A valine on a helix of the target, a putative HNH endonuclease, lay at the heart of this site, offering a nanobody both a backbone hydrogen bond and a hydrophobic side chain. Nothing was tested at the bench: all structures and effects on binding were computed.

Target sequence: MPKQLLPHLEEIQRRYTYDPETGALCWRINQRRAKAGSPAGSVYSNGYLMVYVAGQPTLAHRVAWVLVTGEEPPDVIDHADRNPLNNAWTNLRASSMRLNQGNRTPTRGRKLPMGVREQGNKYAARMTQRGASIHLGTFGTIPEAEAAYRKAKAEYFC

Starting nanobody: EVQLVESGGGLVQPGGSLRLSCAASGFNFSYPAMSWVRQAPGKGLEWVAVIMGDGGRIDYVDSVKGRFTISRDNAKKSLYLQMNSLRAEDTAVYYCARYTPSSPDYYDPSGYVRGQGTLVTVSS

Co-folded model of the target and the binder:
């Protein structure tokens, strides 16, 4: 990814919109294979959402930071809920290199991801939209169900 | 260097309306998101609304949704808050604010760069 994002901010603004309430990054303009208003970016093997800046894959939460602050992101941005796909502004936190370790909670025994519940020996994905519950599918693994939830959430809030 | 000057506050009856303005200088106004934050008497700062640099995405605290409208005019380097259907609990000093990465707790609006504020009093 580029060393600095601020030099590219006008291009970022032309290509993308960011919704601080939902964390969604969406295309502002039509592209060859993407329509304006549709979700931007892809989830990479590292678990993070990535978008292109200056032709290079770039962490979506760092793009969100520069769009909100108009300044370069800090070296590290933490997700407060530990979900790397939740880029809502209230979930993004500047972090020191020492990291605040005083209140860390072990992840052992953690409950299922947002929008995912057990259903037999499979996993159901659901989301709420304007008070209505929407069933997104039933999947064999937690990562599959979570991916369906993340995709639907981004599409509904764009 | 950064200057934010709020205006438009005053005394208004419940159900009334006010329009707040903020004149900005000393930075590239079109780049950052801008916010209104408020401080009720004896309370901490509360984030009220945000608008992205391009004017596209907007968000509000739940208590003001449907009543308040944030807007910006990047050519005039100005931020606005239209407040309708005002309630007694909206009584506060209102600040025009810019998000800054200098605060390690940016969920706490006390770390934002803000002006001196404008007082809104909603009372019978």
């Amino acid at each position: 990814m580029p060393k600095q994002l601020l030099p590219h901010l006008e291009e970022i603004q032309r290509r993308y919109t960011y919704d601080p309430e939902t964390g969604a990054l969406c295309w502002r303009i039509n592209q060859r294979r993407a329509k304006a208003g549709s979700p931007a970016g892809s989830v990479y093997s590292n678990g993070y959402l990535m978008v292109y800046v200056a032709g290079q894959p770039t962490l979506a939460h760092r793009v969100a930071w520069v769009l909100v602050t108009g300044e370069e992101p800090p070296d590290v941005i933490d997700h407060a809920d530990r979900n790397p796909l939740n880029n809502a502004w209230t979930n993004l936190r500047a972090s020191s290199m020492r990291l605040n370790q005083g209140n860390r909670t072990p992840t052992r025994g953690r409950k299922l991801p947002m929008g995912v519940r057990e259903q037999g020996n499979k996993y159901a994905a659901r989301m709420t939209q304007r008070g209505a519950s929407i069933h997104l599918g039933t999947f064999g693994t937690i990562p599959e169900a979570e991916a369906a939830y993340r995709k639907a959430k981004a599409e509904y809030f764009c | 260097e950064v200057q934010l000057v709020e205006s438009g506050g005053g005394l208004v009856q419940p159900g009334g309306s006010l329009r707040l303005s903020c004149a900005a200088s000393g930075f590239n106004f079109s780049y950052p998101a801008m916010s209104w934050v408020r401080q009720a008497p004896g309370k901490g700062l509360e984030w009220v609304a945000v608008i992205m640099g391009d004017g596209g995405r907007i968000d509000y605290v739940d208590s003001v949704k449907g009543r308040f409208t944030i807007s910006r005019d990047n050519a005039k380097k100005s931020l606005y808050l239209q407040m309708n259907s005002l309630r007694a609990e909206d009584t506060a000093v209102y600040y025009c604010a810019r998000y800054t990465p200098s605060s390690p707790d940016y969920y706490d609006p006390s770390g934002y760069v803000r002006g001196q504020g404008t007082l809104v009093t909603v009372s019978s």

That valine, target V68, met binder A33 in CDR1, M52 in CDR2 and Y99 in CDR3. Around it, binder D54, R57 and R98 formed salt bridges with target R28, D19 and E71, respectively. Each candidate was compared with the working design, initially this nanobody, and its substitutions, all in the binder, were kept only where stated.

## Candidate 1

S30K/Y31K was disfavored by the calculation. In CDR1, the S30 backbone had hydrogen-bonded to target Q13, while Y31 rested against target L6 and L9. No reliable pose emerged. Lysine probably suited those leucines poorly, though either substitution could have been responsible.

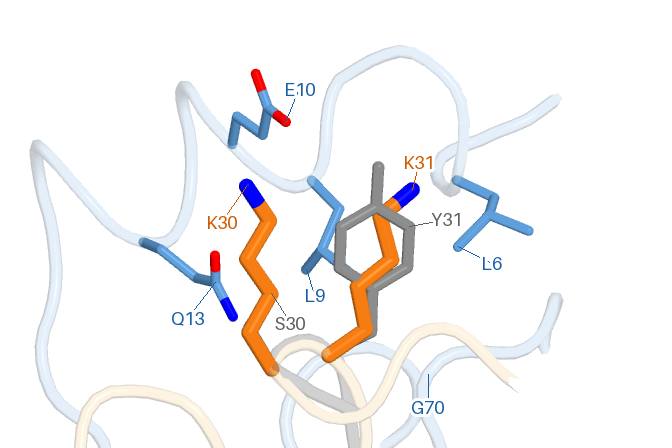
S30K/Y31K near target L6, L9 and Q13, with old side chains gray, new ones orange and target residues blue. Throughout, dashed lines are the polar contacts of just the one model drawn; the text follows the consensus of the predictions, so the two can differ.

## Candidate 2

P32L/A33Y underperformed in silico. Binder P32 had grazed target V68, T69 and G70, and binder A33 had shared a backbone hydrogen bond with V68. Larger side chains may have prevented that close approach, but the new pose was uncertain.

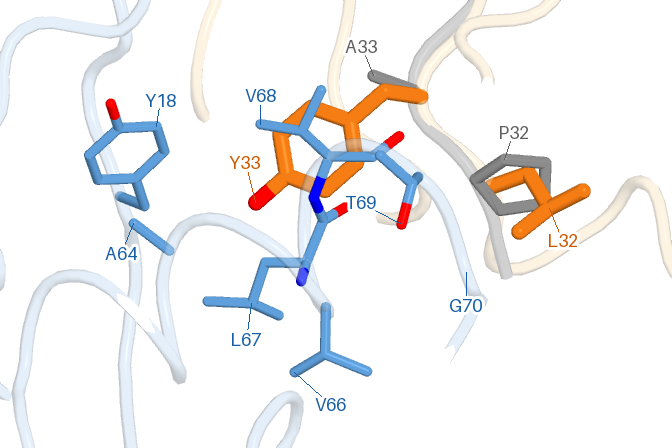
P32L/A33Y beside target V68, T69 and G70.

## Candidate 3

Y31M/R98S was predicted to be harmful. It removed both the ring lying against target L6 and L9 and the CDR3 charge paired with target E71. Either loss could explain why the binder was no longer placed with confidence.

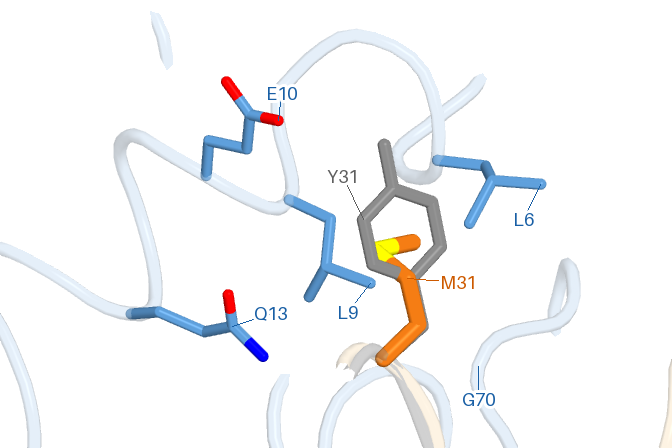
Y31M near target L6 and L9.

## Candidate 4

M52W was disfavored. The flexible methionine had fitted among target Y18, P20, L67 and V68. Tryptophan, also hydrophobic but bulky and rigid, gave no dependable pose, suggesting that space here was limited.

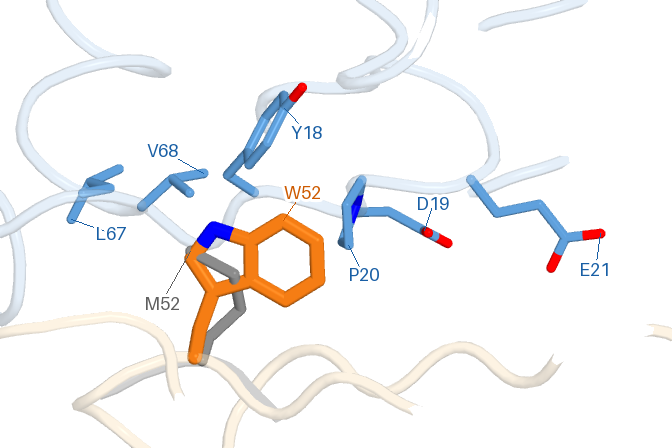
M52W among target Y18, P20, L67 and V68.

## Candidate 5

D54N/R57Y/S103I outperformed the start in silico and became the working design. CDR2 gave up two salt bridges. In exchange, binder N54 hydrogen-bonded to the backbone of target Q13 and Y16, lay against Q13 and R28, and bonded to R28 through its own backbone. An amide can donate hydrogen bonds where a carboxylate cannot, which plausibly helped.

Binder Y57 rested on target D19 and P20, where arginine had met Y18 and D19. In CDR3, I103 only brushed target M97, while serine had made no lasting contact. No single substitution could be credited.

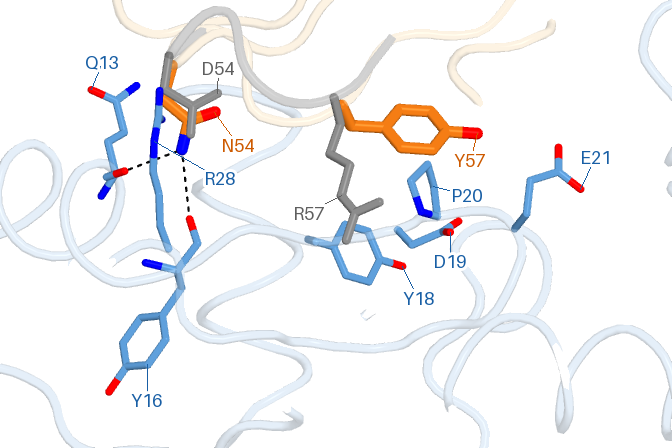
D54N/R57Y with target Q13, Y16, D19, P20 and R28.

## Candidate 6

Y31F/S102R/D108I was strongly disfavored. Binder Y31, beside target L6 and L9, lost only its hydroxyl. Binder S102 had skimmed target M97, and binder D108 had lacked a steady partner. With the new pose unresolved, these contacts did not explain so large a drop.

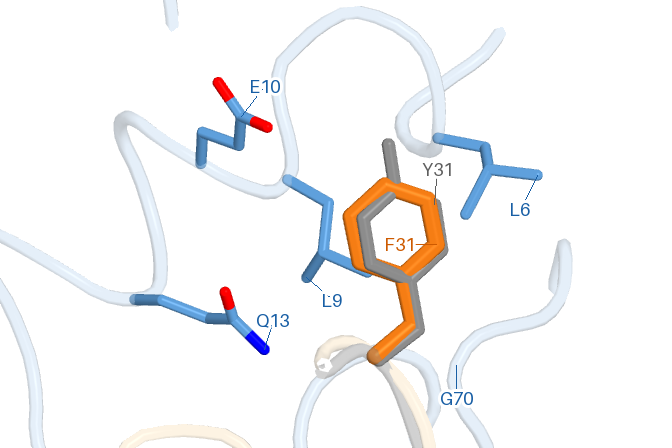
Y31F beside target L6 and L9.

## Candidate 7

G53D/P101E/Y107F underperformed badly in silico, leaving no trustworthy pose. Binder G53 had lain just against target Q13, and P101 against target E71, where a glutamate might be repelled. Binder Y107 had contacted target T90 and hydrogen-bonded to target R108, and phenylalanine lacked its hydroxyl.

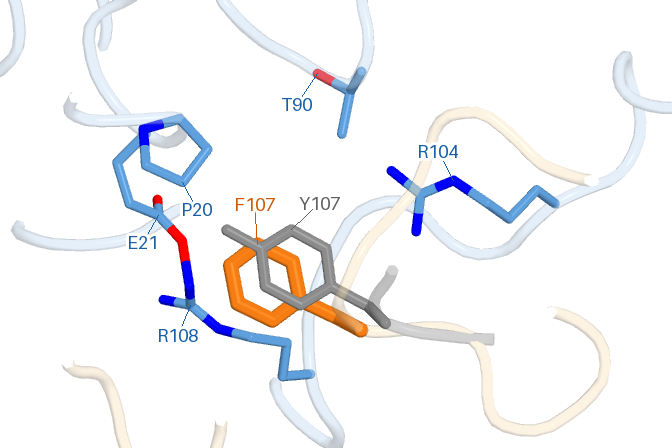
Y107F near target T90 and R108.

## Candidate 8

Y57V was predicted to be very harmful. The tyrosine had spread across target D19 and P20, and aromatic rings often pack well against proline. Valine was perhaps too short to do likewise, and the binder's placement became uncertain.

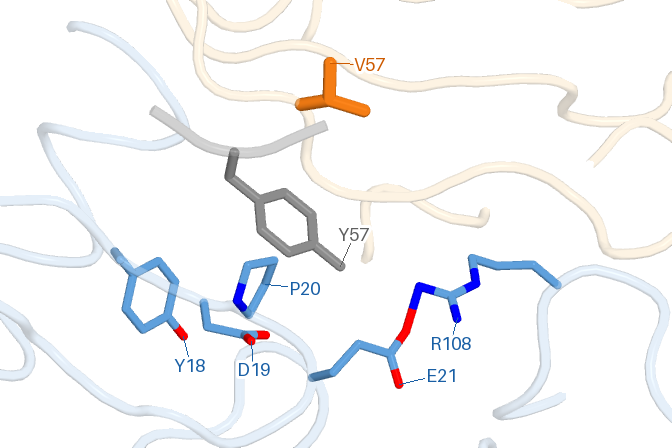
Y57V beside target D19 and P20.

## Candidate 9

I103Y was predicted to be harmless but no improvement, so I103 stayed. A glancing contact with target M97 gave way to packing against target R104, suggesting that this CDR3 position had room for different side chains.

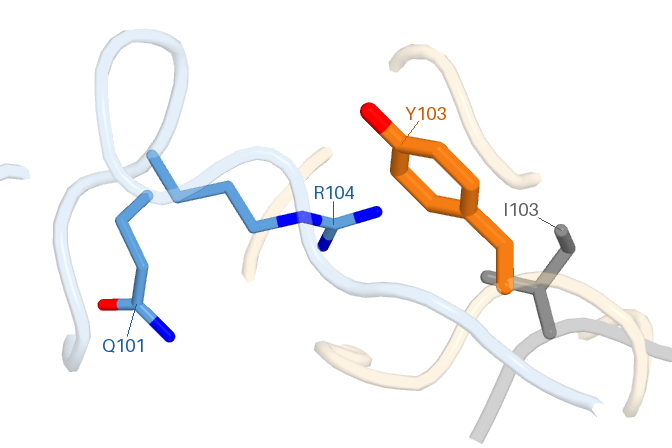
I103Y with target Q101 and R104.

## Candidate 10

With Y57I, the binder underperformed severely in silico and had no reliable pose. Like valine, isoleucine branches near the backbone and has no flat face. Hydrophobicity alone apparently could not replace the ring over target D19 and P20.

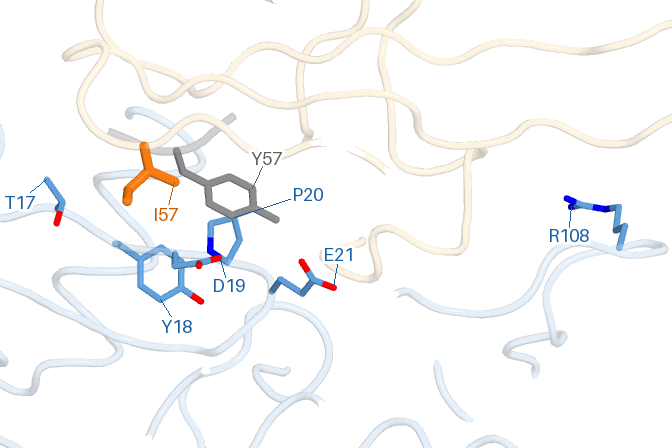
Y57I near target Y18, D19 and P20.

## Candidate 11

S30T/A33D/Y107D was heavily disfavored by the calculation. Binder S30 and A33 had made backbone hydrogen bonds to target Q13 and V68, and Y107 had leaned on target T90 and R108. Burying a carboxylate beside V68 may have been costly, but the modelled complex was too uncertain to tell.

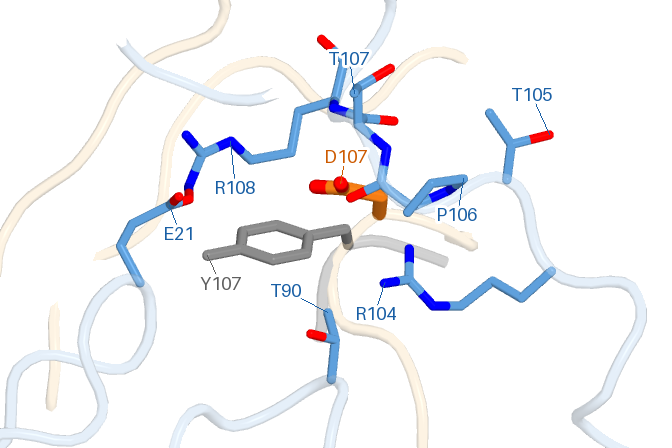
Y107D with target E21, T90 and R108.

## Candidate 12

M52L/S102V was strongly favored, and both substitutions entered the working design. Binder L52 kept methionine's contact with target V68 but not with P20. Where serine had grazed target M97, binder V102 formed a backbone-to-backbone hydrogen bond with target R98, perhaps because valine prefers an extended backbone. Binder D59 also gained a salt bridge to target R110. Each substitution's share of the gain remained unknown.

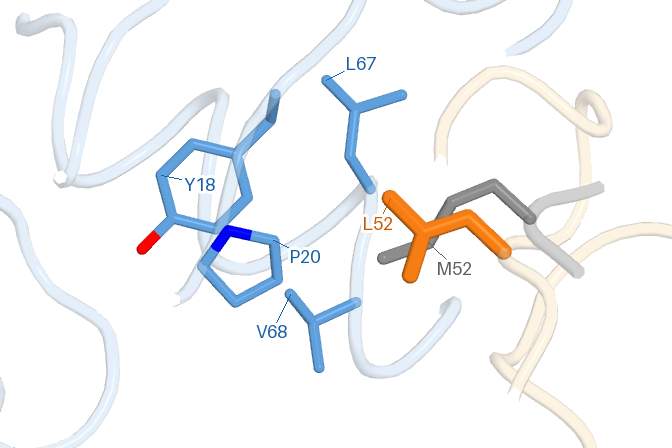
M52L among target Y18, P20, L67 and V68.

## Candidate 13

P32A underperformed by a wide margin in silico. Proline had touched target V68, T69 and G70 only lightly, yet without it no convincing pose appeared. Its ring may have held CDR1 in shape for its neighbors' contacts.

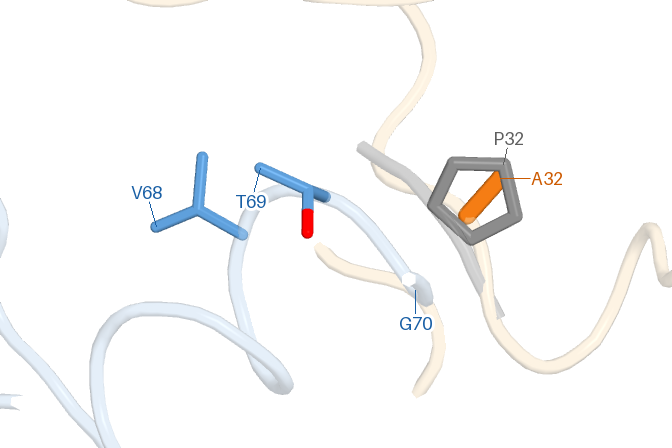
P32A beside target V68, T69 and G70.

## Candidate 14

P32H was predicted to be very harmful, again with an unresolved pose. Both a small and a large replacement had now fared poorly beside target V68 to G70, pointing to proline's backbone constraint more than its size.

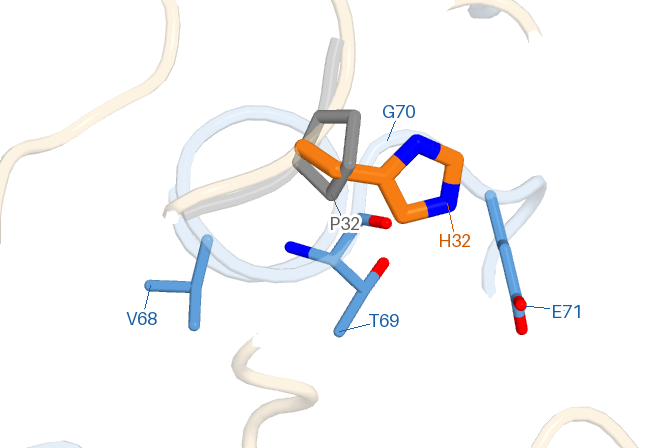
P32H alongside target V68 to E71.

## Candidate 15

Y107R was predicted to be very helpful and joined the working design. By this stage, the tyrosine had been hydrogen-bonding to target E21 and R110 and lying against target R108 and R110. Arginine instead formed a salt bridge with E21, a likely source of the gain.

Binder D59 lost its bridge to target R110, and binder P104 its backbone bond to target W89. However, binder K65 no longer sat near the like charge of R110, possibly easing a repulsion.

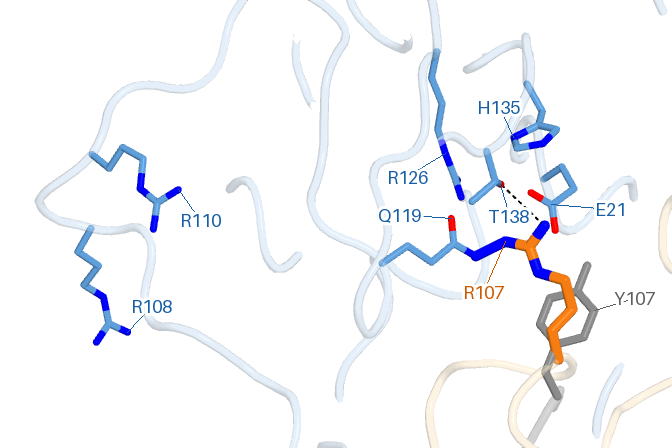
Y107R with target E21, R108 and R110.

## Candidate 16

L52Y/R107Q/D108S was sharply disfavored, and the binder could not be placed reliably. Tyrosine may have crowded target V68, where leucine had fitted. Glutamine removed the charge paired with target E21, and serine replaced an aspartate that by then hydrogen-bonded to target N100.

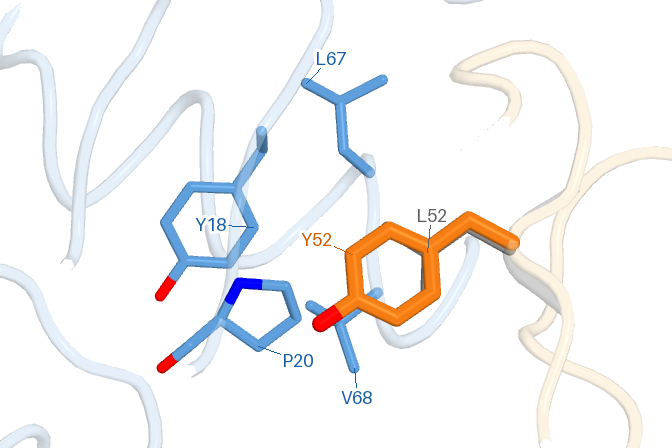
L52Y among target Y18, P20, L67 and V68.

## Candidate 17

N54Y greatly underperformed the working design in silico. Tyrosine still touched target Q13 but lost asparagine's hydrogen bonds to Q13, Y16 and R28. The binder shifted, breaking backbone bonds from its S30 to target Q13 and its V102 to target R98. One bulky residue thus seemed to disturb all three loops.

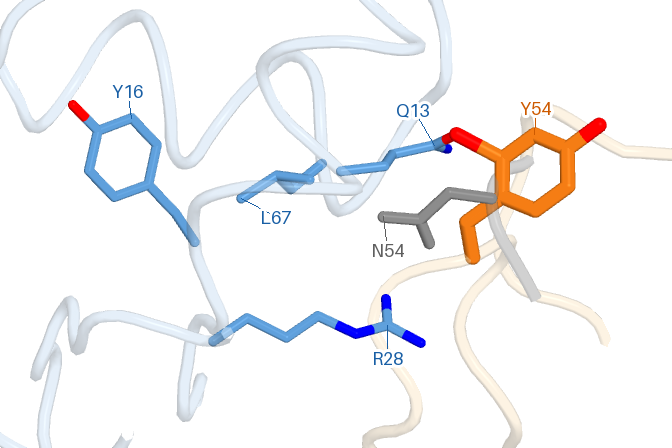
N54Y near target Q13, Y16 and R28.

## Candidate 18

V102F was disfavored by the calculation. Valine had both packed against and hydrogen-bonded to target R98, whereas phenylalanine made no lasting contact. Binder P104 also lost touch with target M97, suggesting that the ring displaced this stretch of CDR3.

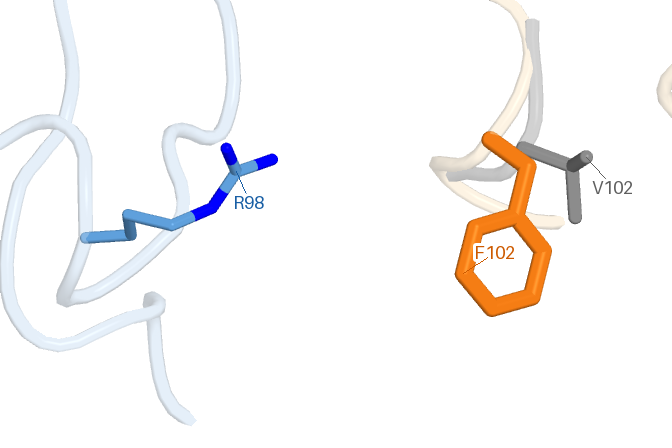
V102F beside target R98.

## What the predictions favored

The best design overall was candidate 15, which carried M52L/D54N/R57Y/S102V/S103I/Y107R and far outperformed the start in silico.

Final sequence: EVQLVESGGGLVQPGGSLRLSCAASGFNFSYPAMSWVRQAPGKGLEWVAVILGNGGYIDYVDSVKGRFTISRDNAKKSLYLQMNSLRAEDTAVYYCARYTPVIPDYRDPSGYVRGQGTLVTVSS

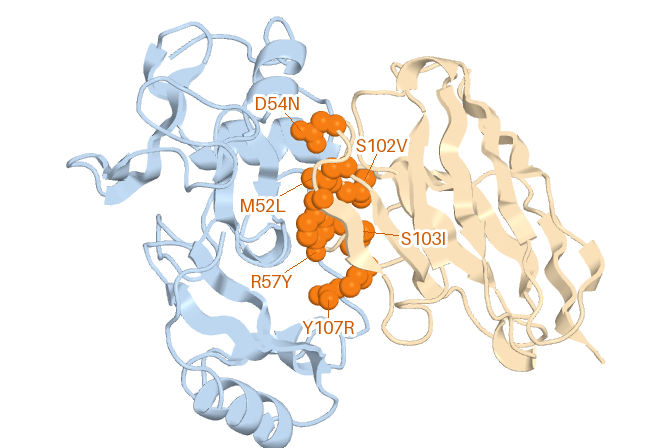
The final complex, with the target pale blue, the binder pale orange and side chains that differ from the start as orange spheres.

Around target V68, the predictions favored a binder with a small A33 making the backbone bond, a proline before it and an aliphatic L52. Binder Y31 covered target L6 and L9, while Y99, never varied, spanned target V68 and W89. In CDR2, the preferred side chains were a compact amide at 54 for the target backbone and an aromatic ring at 57 for target D19 and P20. In CDR3, they were a modest branched residue at 102 against target R98 and a positive charge at 107 for target E21, with some latitude at 103.

The calculations argued against replacing binder P32, against aromatic bulk at 52, 54 or 102, and against valine or isoleucine at 57. New charges in CDR1 or at 101 also looked unfavorable, though these appeared only alongside other substitutions.